Scientist: What surface of the target does this minibinder cover?

Colleague: The target is the transcriptional regulator MraZ from Candidatus Mycoplasma haemohominis. The binder lays two helices across a strand, the loop after it, a short helix and a second, basic loop. All structures and outcomes here are computed, with nothing measured in an assay.

Scientist: Here is the target sequence: MLSTQNFVFMGEFEVAVDVKNRIMIPSRWRAEMGNNIVVSDGFEGAVEIRTKAVFQEYYHKLCSNDLYSKHVRILKRKILGTAHDIVLDKWSRFVIPNSLNKGFKGSVIMRGNGDSIEIWNKKEYEEWSEKEENSLESAAEAIAKN

And the starting binder: EKDNLTEEEIDVAENKAAILSMRIAEAEGIELSDEEIDALYEIIMKAAEQGGLDRLVEELEEELEEVEQ

The predicted pose of the binder on its target:
């Protein structure tokens, strides 16, 4: 109906986990995310949140080439096997399913990743960020030298 | 009186409410019902709209530290 910005989630938030082990979608992302989300395993230790429509596109991309049928089976097992359709409550909160819970206590880091939102364990994210900062210069230098 | 909170103000207030739900349950040694947690969120959001959130949170945290003794 209304023209919306097409699914570019940007920014990073520290989000507290409440006493019922619920996580609240940051307010600026709520209109674009809607209330029907899919939460699934991601890469590099992150959990990912997508709208249902975006998840269907992601699934079709995963499964679009017969050449990758063995690799598709592996990815389907990991990603779809842990994927959950979730309806957010009136405060835009949800409980992370146990199969996806990667130590999400106290607070988590939620960050935009374009068409998805990532959820990270805060301690692991900080450790990962420190390592990535150290290797980012090396990666940038390697690309520049080609 | 403030009619609209910015998105940042909303996120801050909501995080404080989530943290307080943990603190209250721990300090009181109880489990909060969904209705009690939602009431807490509503109290916190009202305080944010009225401009007294920081003081309310400080007073609650001080009271909770006294209970935990």
């Amino acid at each position: 109906m209304l023209s919306t910005q097409n699914f570019v989630f940007m920014g990073e938030f520290e989000v507290a986990v409440d006493v019922k082990n619920r996580i609240m979608i940051p307010s600026r992302w709520r209109a674009e995310m809607g209330n029907n989300i899919v939460v699934s395993d991601g890469f590099e230790g992150a959990v990912e949140i997508r709208t249902k429509a975006v998840f269907q596109e992601y699934y079709h991309k995963l499964c679009s080439n017969d050449l990758y049928s063995k690799h598709v089976r592996i990815l389907k097992r990991k990603i779809l096997g842990t994927a959950h359709d979730i309806v957010l409550d009136k405060w835009s909160r949800f409980v992370i399913p146990n199969s996806l819970n990667k130590g999400f206590k106290g607070s988590v880091i939620m960050r935009g990743n374009g068409d998805s939102i990532e959820i990270w364990n805060k301690k692991e994210y900080e450790e990962w960020s420190e390592k990535e900062e150290n290797s980012l210069e090396s990666a940038a230098e390697a690309i520049a030298k080609n | 009186e403030k009619d609209n909170l910015t998105e940042e103000e909303i996120d801050v207030a909501e995080n404080k409410a989530a943290i307080l739900s943990m603190r209250i349950a721990e300090a009181e040694g109880i489990e909060l019902s969904d209705e009690e947690i939602d009431a807490l969120y509503e109290i916190i959001m009202k305080a944010a709209e009225q401009g007294g959130l920081d003081r309310l949170v400080e007073e609650l945290e001080e009271e909770l530290e006294e209970v935990e003794q």

The first trial is Leu32Trp, in the binder's loop. What happens?

Colleague: It ranks far lower. Leu32 hydrogen-bonds to the target's Lys20 through its backbone, and with tryptophan the model finds no reliable binding mode. That bond needs no particular side chain, so the bulky ring may disturb the loop itself.

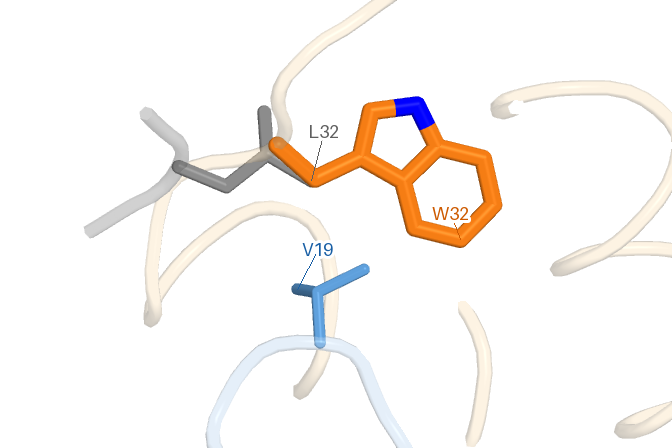
Leu32Trp near target Val19, with the old side chain gray, the new one orange and target residues blue. Throughout, dashed lines are the polar contacts of just the one model drawn; the text follows the consensus of the predictions, so the two can differ.

Scientist: What about Ile37Ala, in the second helix?

Colleague: The calculation disfavors it. Ile37 rests against the target's Val19 and Lys20, while alanine reaches only Lys20. Nearby contacts rearrange, and binder Leu32 now touches Val19, but that apparently cannot replace the isoleucine's hydrophobic bulk.

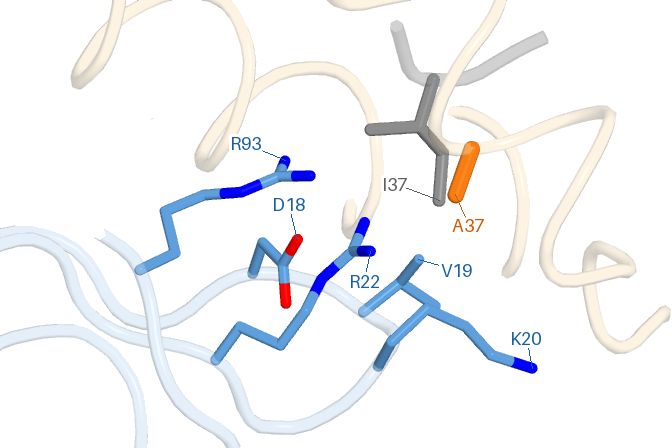
Ile37Ala with target Val19, Lys20 and their neighbors.

Scientist: And Glu7Asn together with Ala18Asp, both in the first helix?

Colleague: The pair scores far below the current lead, with no dependable placement on the target. Originally, binder Glu7 contacts the target's Ser27 and Arg28, and binder Ala18 fits against the target's Ala16 and Asp18. Putting one aspartate beside another could cause repulsion, though neither mutation is isolated.

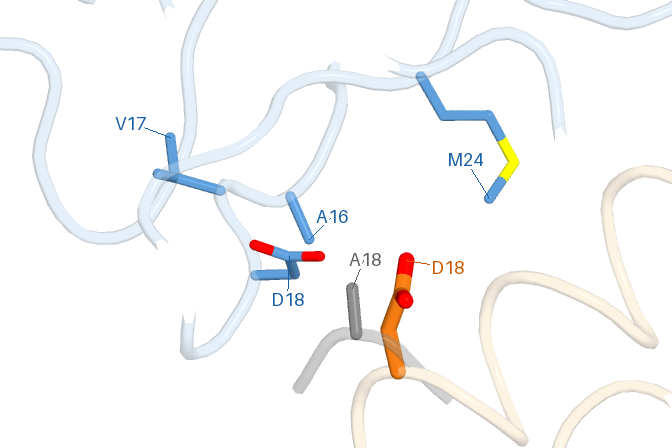
Ala18Asp with target Ala16, Val17, Asp18 and Met24.

Scientist: How does Glu14Met fare in that helix?

Colleague: It is expected to be a much weaker binder. The binder's Glu14 lies against target Met24 and forms a salt bridge with target Arg30. Methionine could supply the packing but has no charge, and the complex becomes uncertain, which suggests the salt bridge matters.

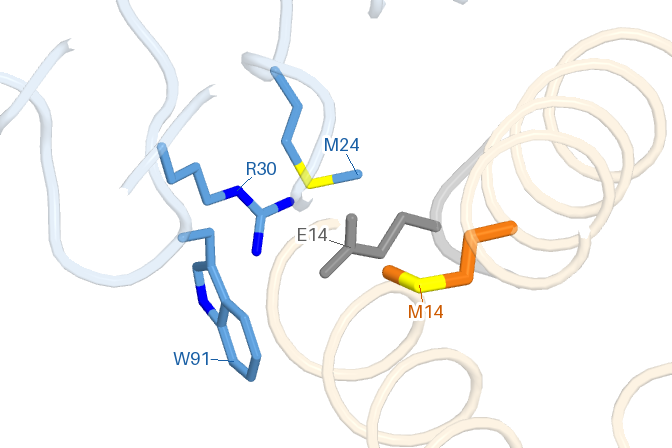
Glu14Met with target Met24, Arg30 and Trp91.

Scientist: Next is Met22Lys with Leu32Glu.

Colleague: The modelled interaction gets weaker. Like the methionine, binder Lys22 touches the target's Asp18 and Val19, and it adds a hydrogen bond to the backbone of target Val17. Binder Glu32 keeps the backbone bond to target Lys20, which also gains a salt bridge from binder Glu31. These contacts don't explain the decline.

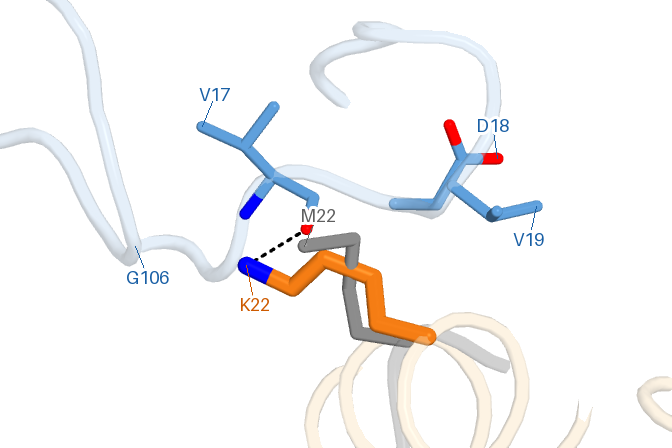
Met22Lys with target Val17, Asp18, Val19 and Gly106.

Scientist: What does Glu8Met with Glu14Met do?

Colleague: It ranks far below the current lead and yields no convincing complex. Binder Glu8 has no stable contact to lose, whereas binder Glu14 again gives up the charge that pairs with target Arg30. Glu14Met does similar damage alone, so we learn little about position 8.

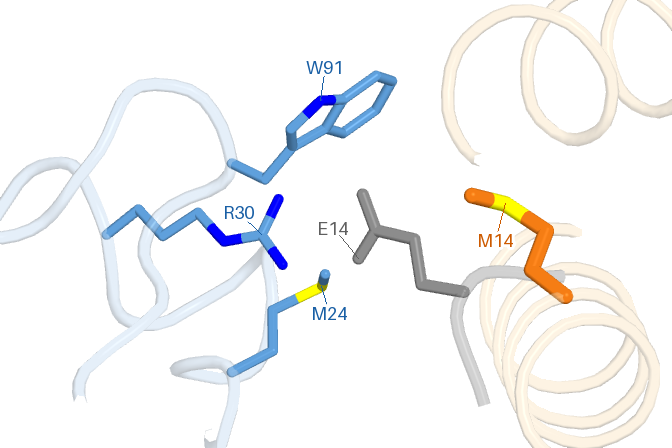
Glu14Met, overlaid on the earlier design's pose, with target Met24, Arg30 and Trp91.

Scientist: And Asn15Leu, one residue along?

Colleague: The calculation strongly disfavors it. The binder's Asn15 hydrogen-bonds to the backbone of the target's Glu14 and Ala16, and nestles against Val15 and Ala16 on that strand. Leucine is similar in size but cannot make those side-chain bonds, which may be why the model cannot place this variant reliably.

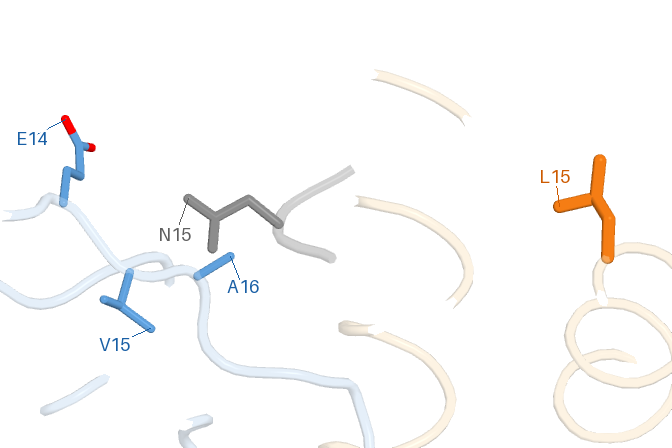
Asn15Leu, overlaid on the earlier design's pose, with target Glu14, Val15 and Ala16.

Scientist: What about Met22Gln alone?

Colleague: It scores about level with the current lead. Glutamine preserves the methionine's packing on target Asp18 and Val19, and bonds to the backbone of target Val17. A new hydrogen bond need not help, perhaps because it replaces one to water.

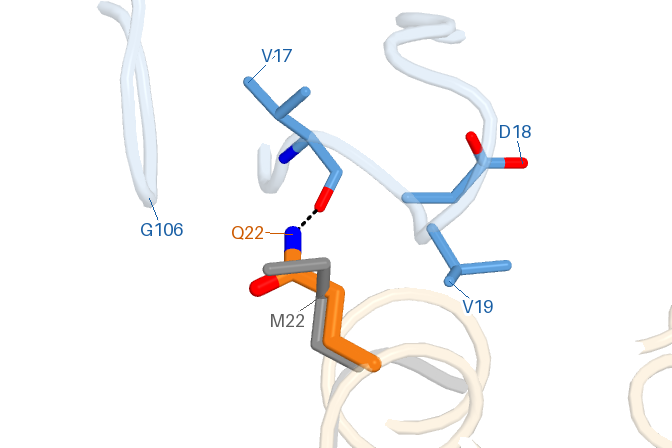
Met22Gln with target Val17, Asp18, Val19 and Gly106.

Scientist: How does Asn15Asp compare?

Colleague: It scores far below the current lead, and its position on the target is unresolved. Asparagine's amide can both donate and accept hydrogen bonds at the target's Glu14 and Ala16 backbone. Aspartate has nearly the same shape but only accepts, so the strand probably needs the donor too.

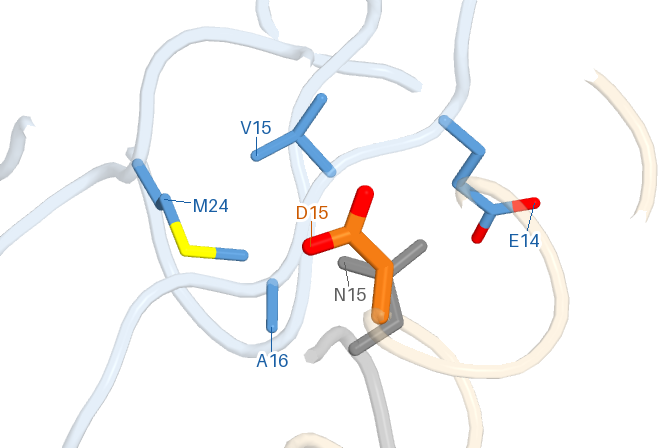
Asn15Asp with target Glu14, Val15, Ala16 and Met24.

Scientist: And Asn15Tyr paired with Tyr41Trp?

Colleague: The modelled interaction gets much weaker, with no trustworthy pose. The pair removes the amide that bonds to the target strand and enlarges the ring that sits on target Met24 and Trp91. Given the other replacements of binder Asn15, the first could suffice, leaving Tyr41Trp unjudged.

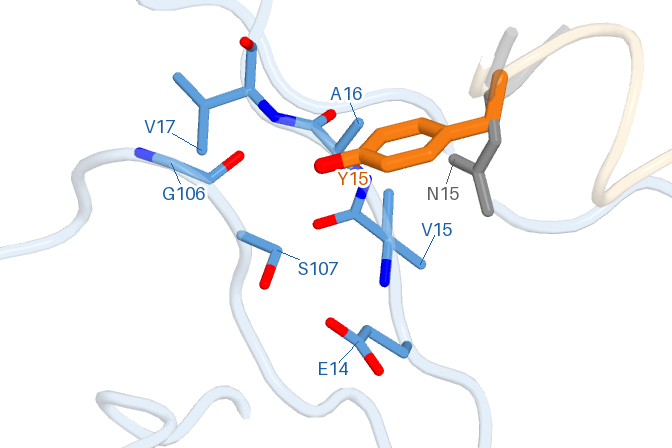
Asn15Tyr, overlaid on the earlier design's pose, with target Glu14 through Val17, Gly106 and Ser107.

Scientist: What happens with Asp11Asn, in the first helix?

Colleague: It ranks higher and becomes the current lead. Binder Asp11 touches target Pro26 and hydrogen-bonds to Ser27 beside it. Asparagine instead packs against target Phe13 and bonds to the backbone of target Glu14. Meanwhile, binder Glu7 trades its backbone bond to target Ser27 for side-chain bonds to that serine and the backbone of target Arg28. The neutral amide plausibly suits the strand better, as at binder position 15.

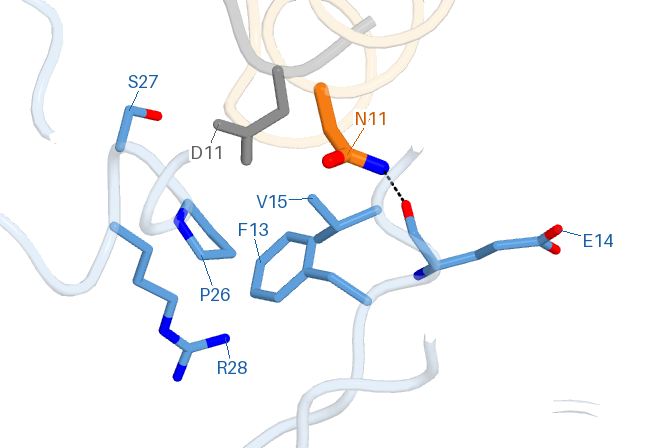
Asp11Asn with target Phe13, Glu14, Val15, Pro26, Ser27 and Arg28.

Scientist: With Asn11 carried forward, what about Asp34Ser in the second helix?

Colleague: That variant is expected to be a weaker binder. Asp34 forms salt bridges with the target's Lys20 and Arg22, while serine manages only a hydrogen bond to Arg22. This basic patch seems to want a negative charge.

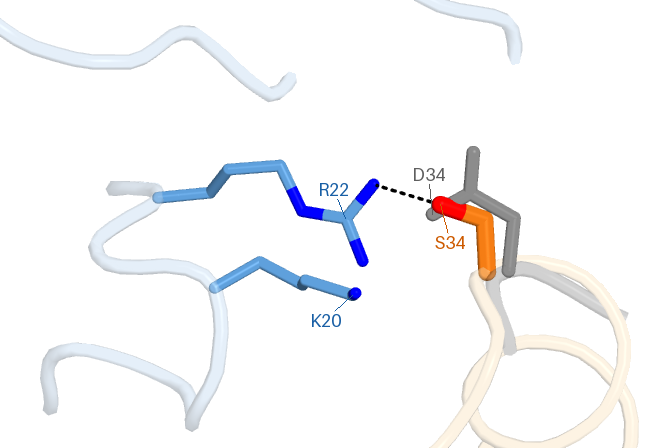
Asp34Ser with target Lys20 and Arg22.

Scientist: And Glu7Asp together with Met22Lys?

Colleague: The calculation favors the pair, and both mutations enter the current lead. Binder Asp7 retains the glutamate's hydrogen bonds to target Ser27 and the Arg28 backbone, while its packing shifts from Ser27 and Arg28 to Phe13 and Arg28. Binder Lys22 keeps the methionine's contacts and adds the bond to the target's Val17 backbone, with its positive charge near target Asp18. Neither can take the credit alone. Since Lys22 also appears in the lower-ranking pair with Leu32Glu, that loop mutation may have been the liability there, although the background differs.

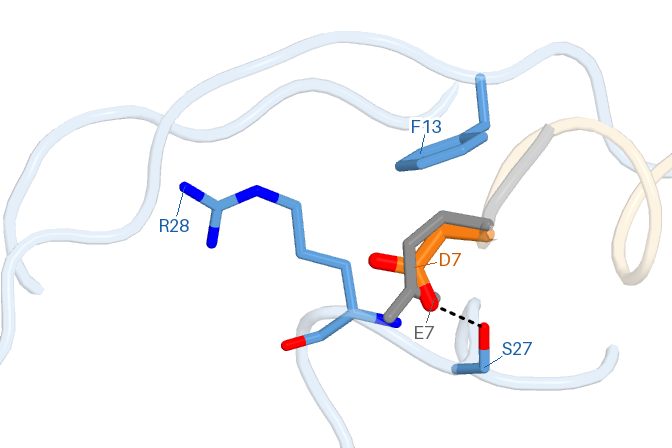
Glu7Asp with target Phe13, Ser27 and Arg28.

Scientist: How does Tyr41Phe do?

Colleague: Its rank is essentially unchanged, so the tyrosine stays. Both rings lie against the target's Met24 and Trp91, suggesting that the hydroxyl adds little.

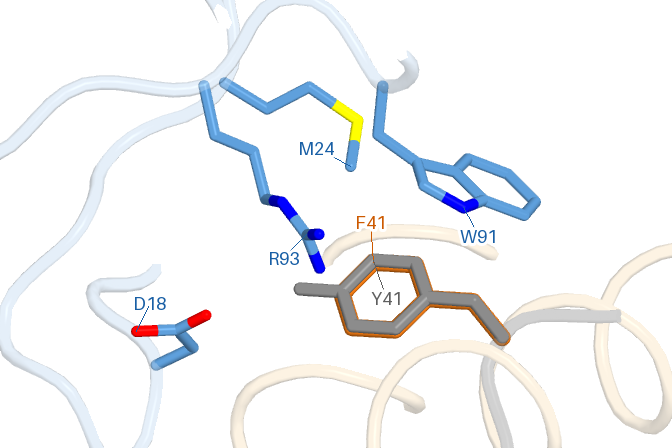
Tyr41Phe with target Asp18, Met24, Trp91 and Arg93.

Scientist: And Lys16Gln, in the first helix?

Colleague: The modelled interaction stays about the same, and the lysine is retained. Neither side chain makes lasting contact with the target, which fits the indifference.

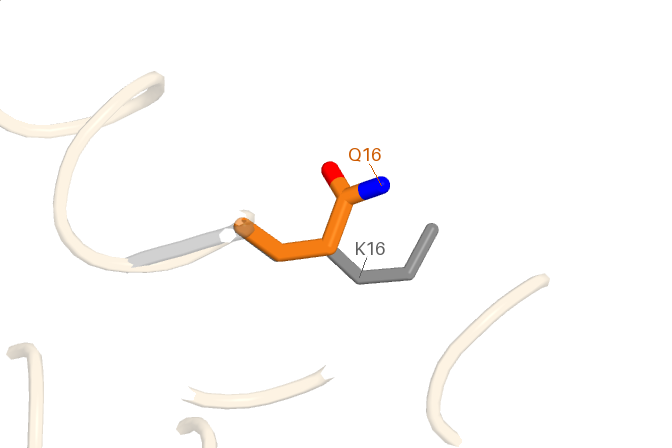
Lys16Gln, with no target residue close enough to be drawn.

Scientist: What about Ser21Met, in the same helix?

Colleague: It scores below the current lead. Binder Ser21 tucks against target Val19 and hydrogen-bonds to its backbone. Methionine makes no persistent contact, and binder Ala18 also loses touch with target Ala16. A small hydroxyl appears to fit where a long hydrophobic chain does not.

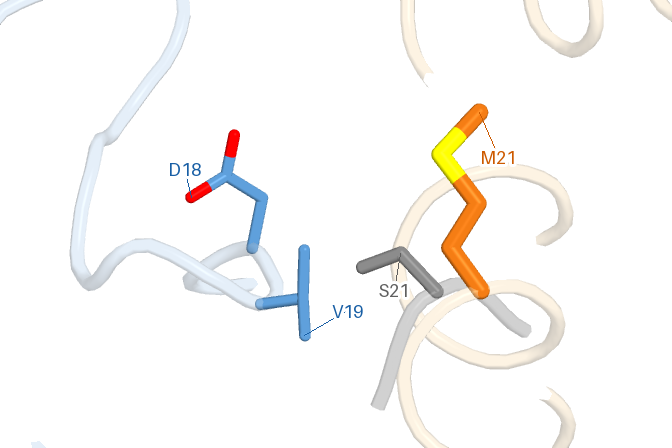
Ser21Met with target Asp18 and Val19.

Scientist: Which design comes out best overall?

Colleague: The one carrying Glu7Asp, Asp11Asn and Met22Lys. It ranks far above the starting design, and its predicted interface is confident.

Its sequence is: EKDNLTDEEINVAENKAAILSKRIAEAEGIELSDEEIDALYEIIMKAAEQGGLDRLVEELEEELEEVEQ

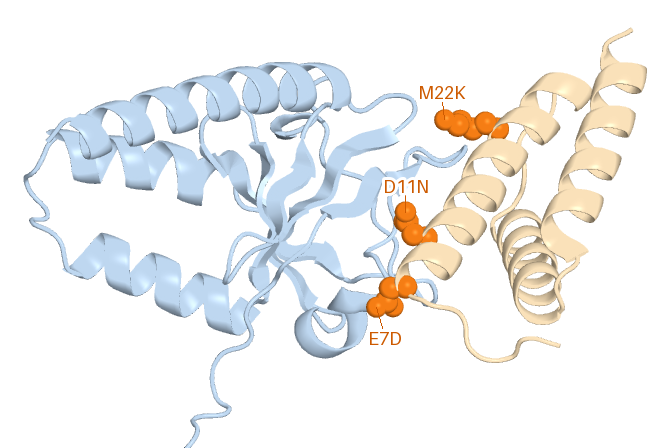
The final complex, with the target pale blue, the binder pale orange and side chains that differ from the start as orange spheres.

Scientist: So what does this target want from a binder?

Colleague: The predictions favor side chains that hydrogen-bond to its exposed backbone: asparagine at binder positions 11 and 15 along the strand, and serine at 21 by target Val19. They favor acids facing its basic residues, with binder Glu14 at Arg30 and binder Asp34 at Lys20 and Arg22. Binder Asp38 likewise pairs with target Lys90 and Arg93, though no trial tests it. For packing, they favor isoleucine over alanine at binder position 37, and accept tyrosine or phenylalanine at 41 against target Met24 and Trp91. Binder Asp7 and Lys22 are supported as a pair.

In the binder, the predictions argue against replacing Asn15, removing the charge at 14 or 34, shrinking Ile37, and putting bulky residues at 21 or 32. More tentatively, they discourage acids at 18 and 32, each seen only alongside another mutation.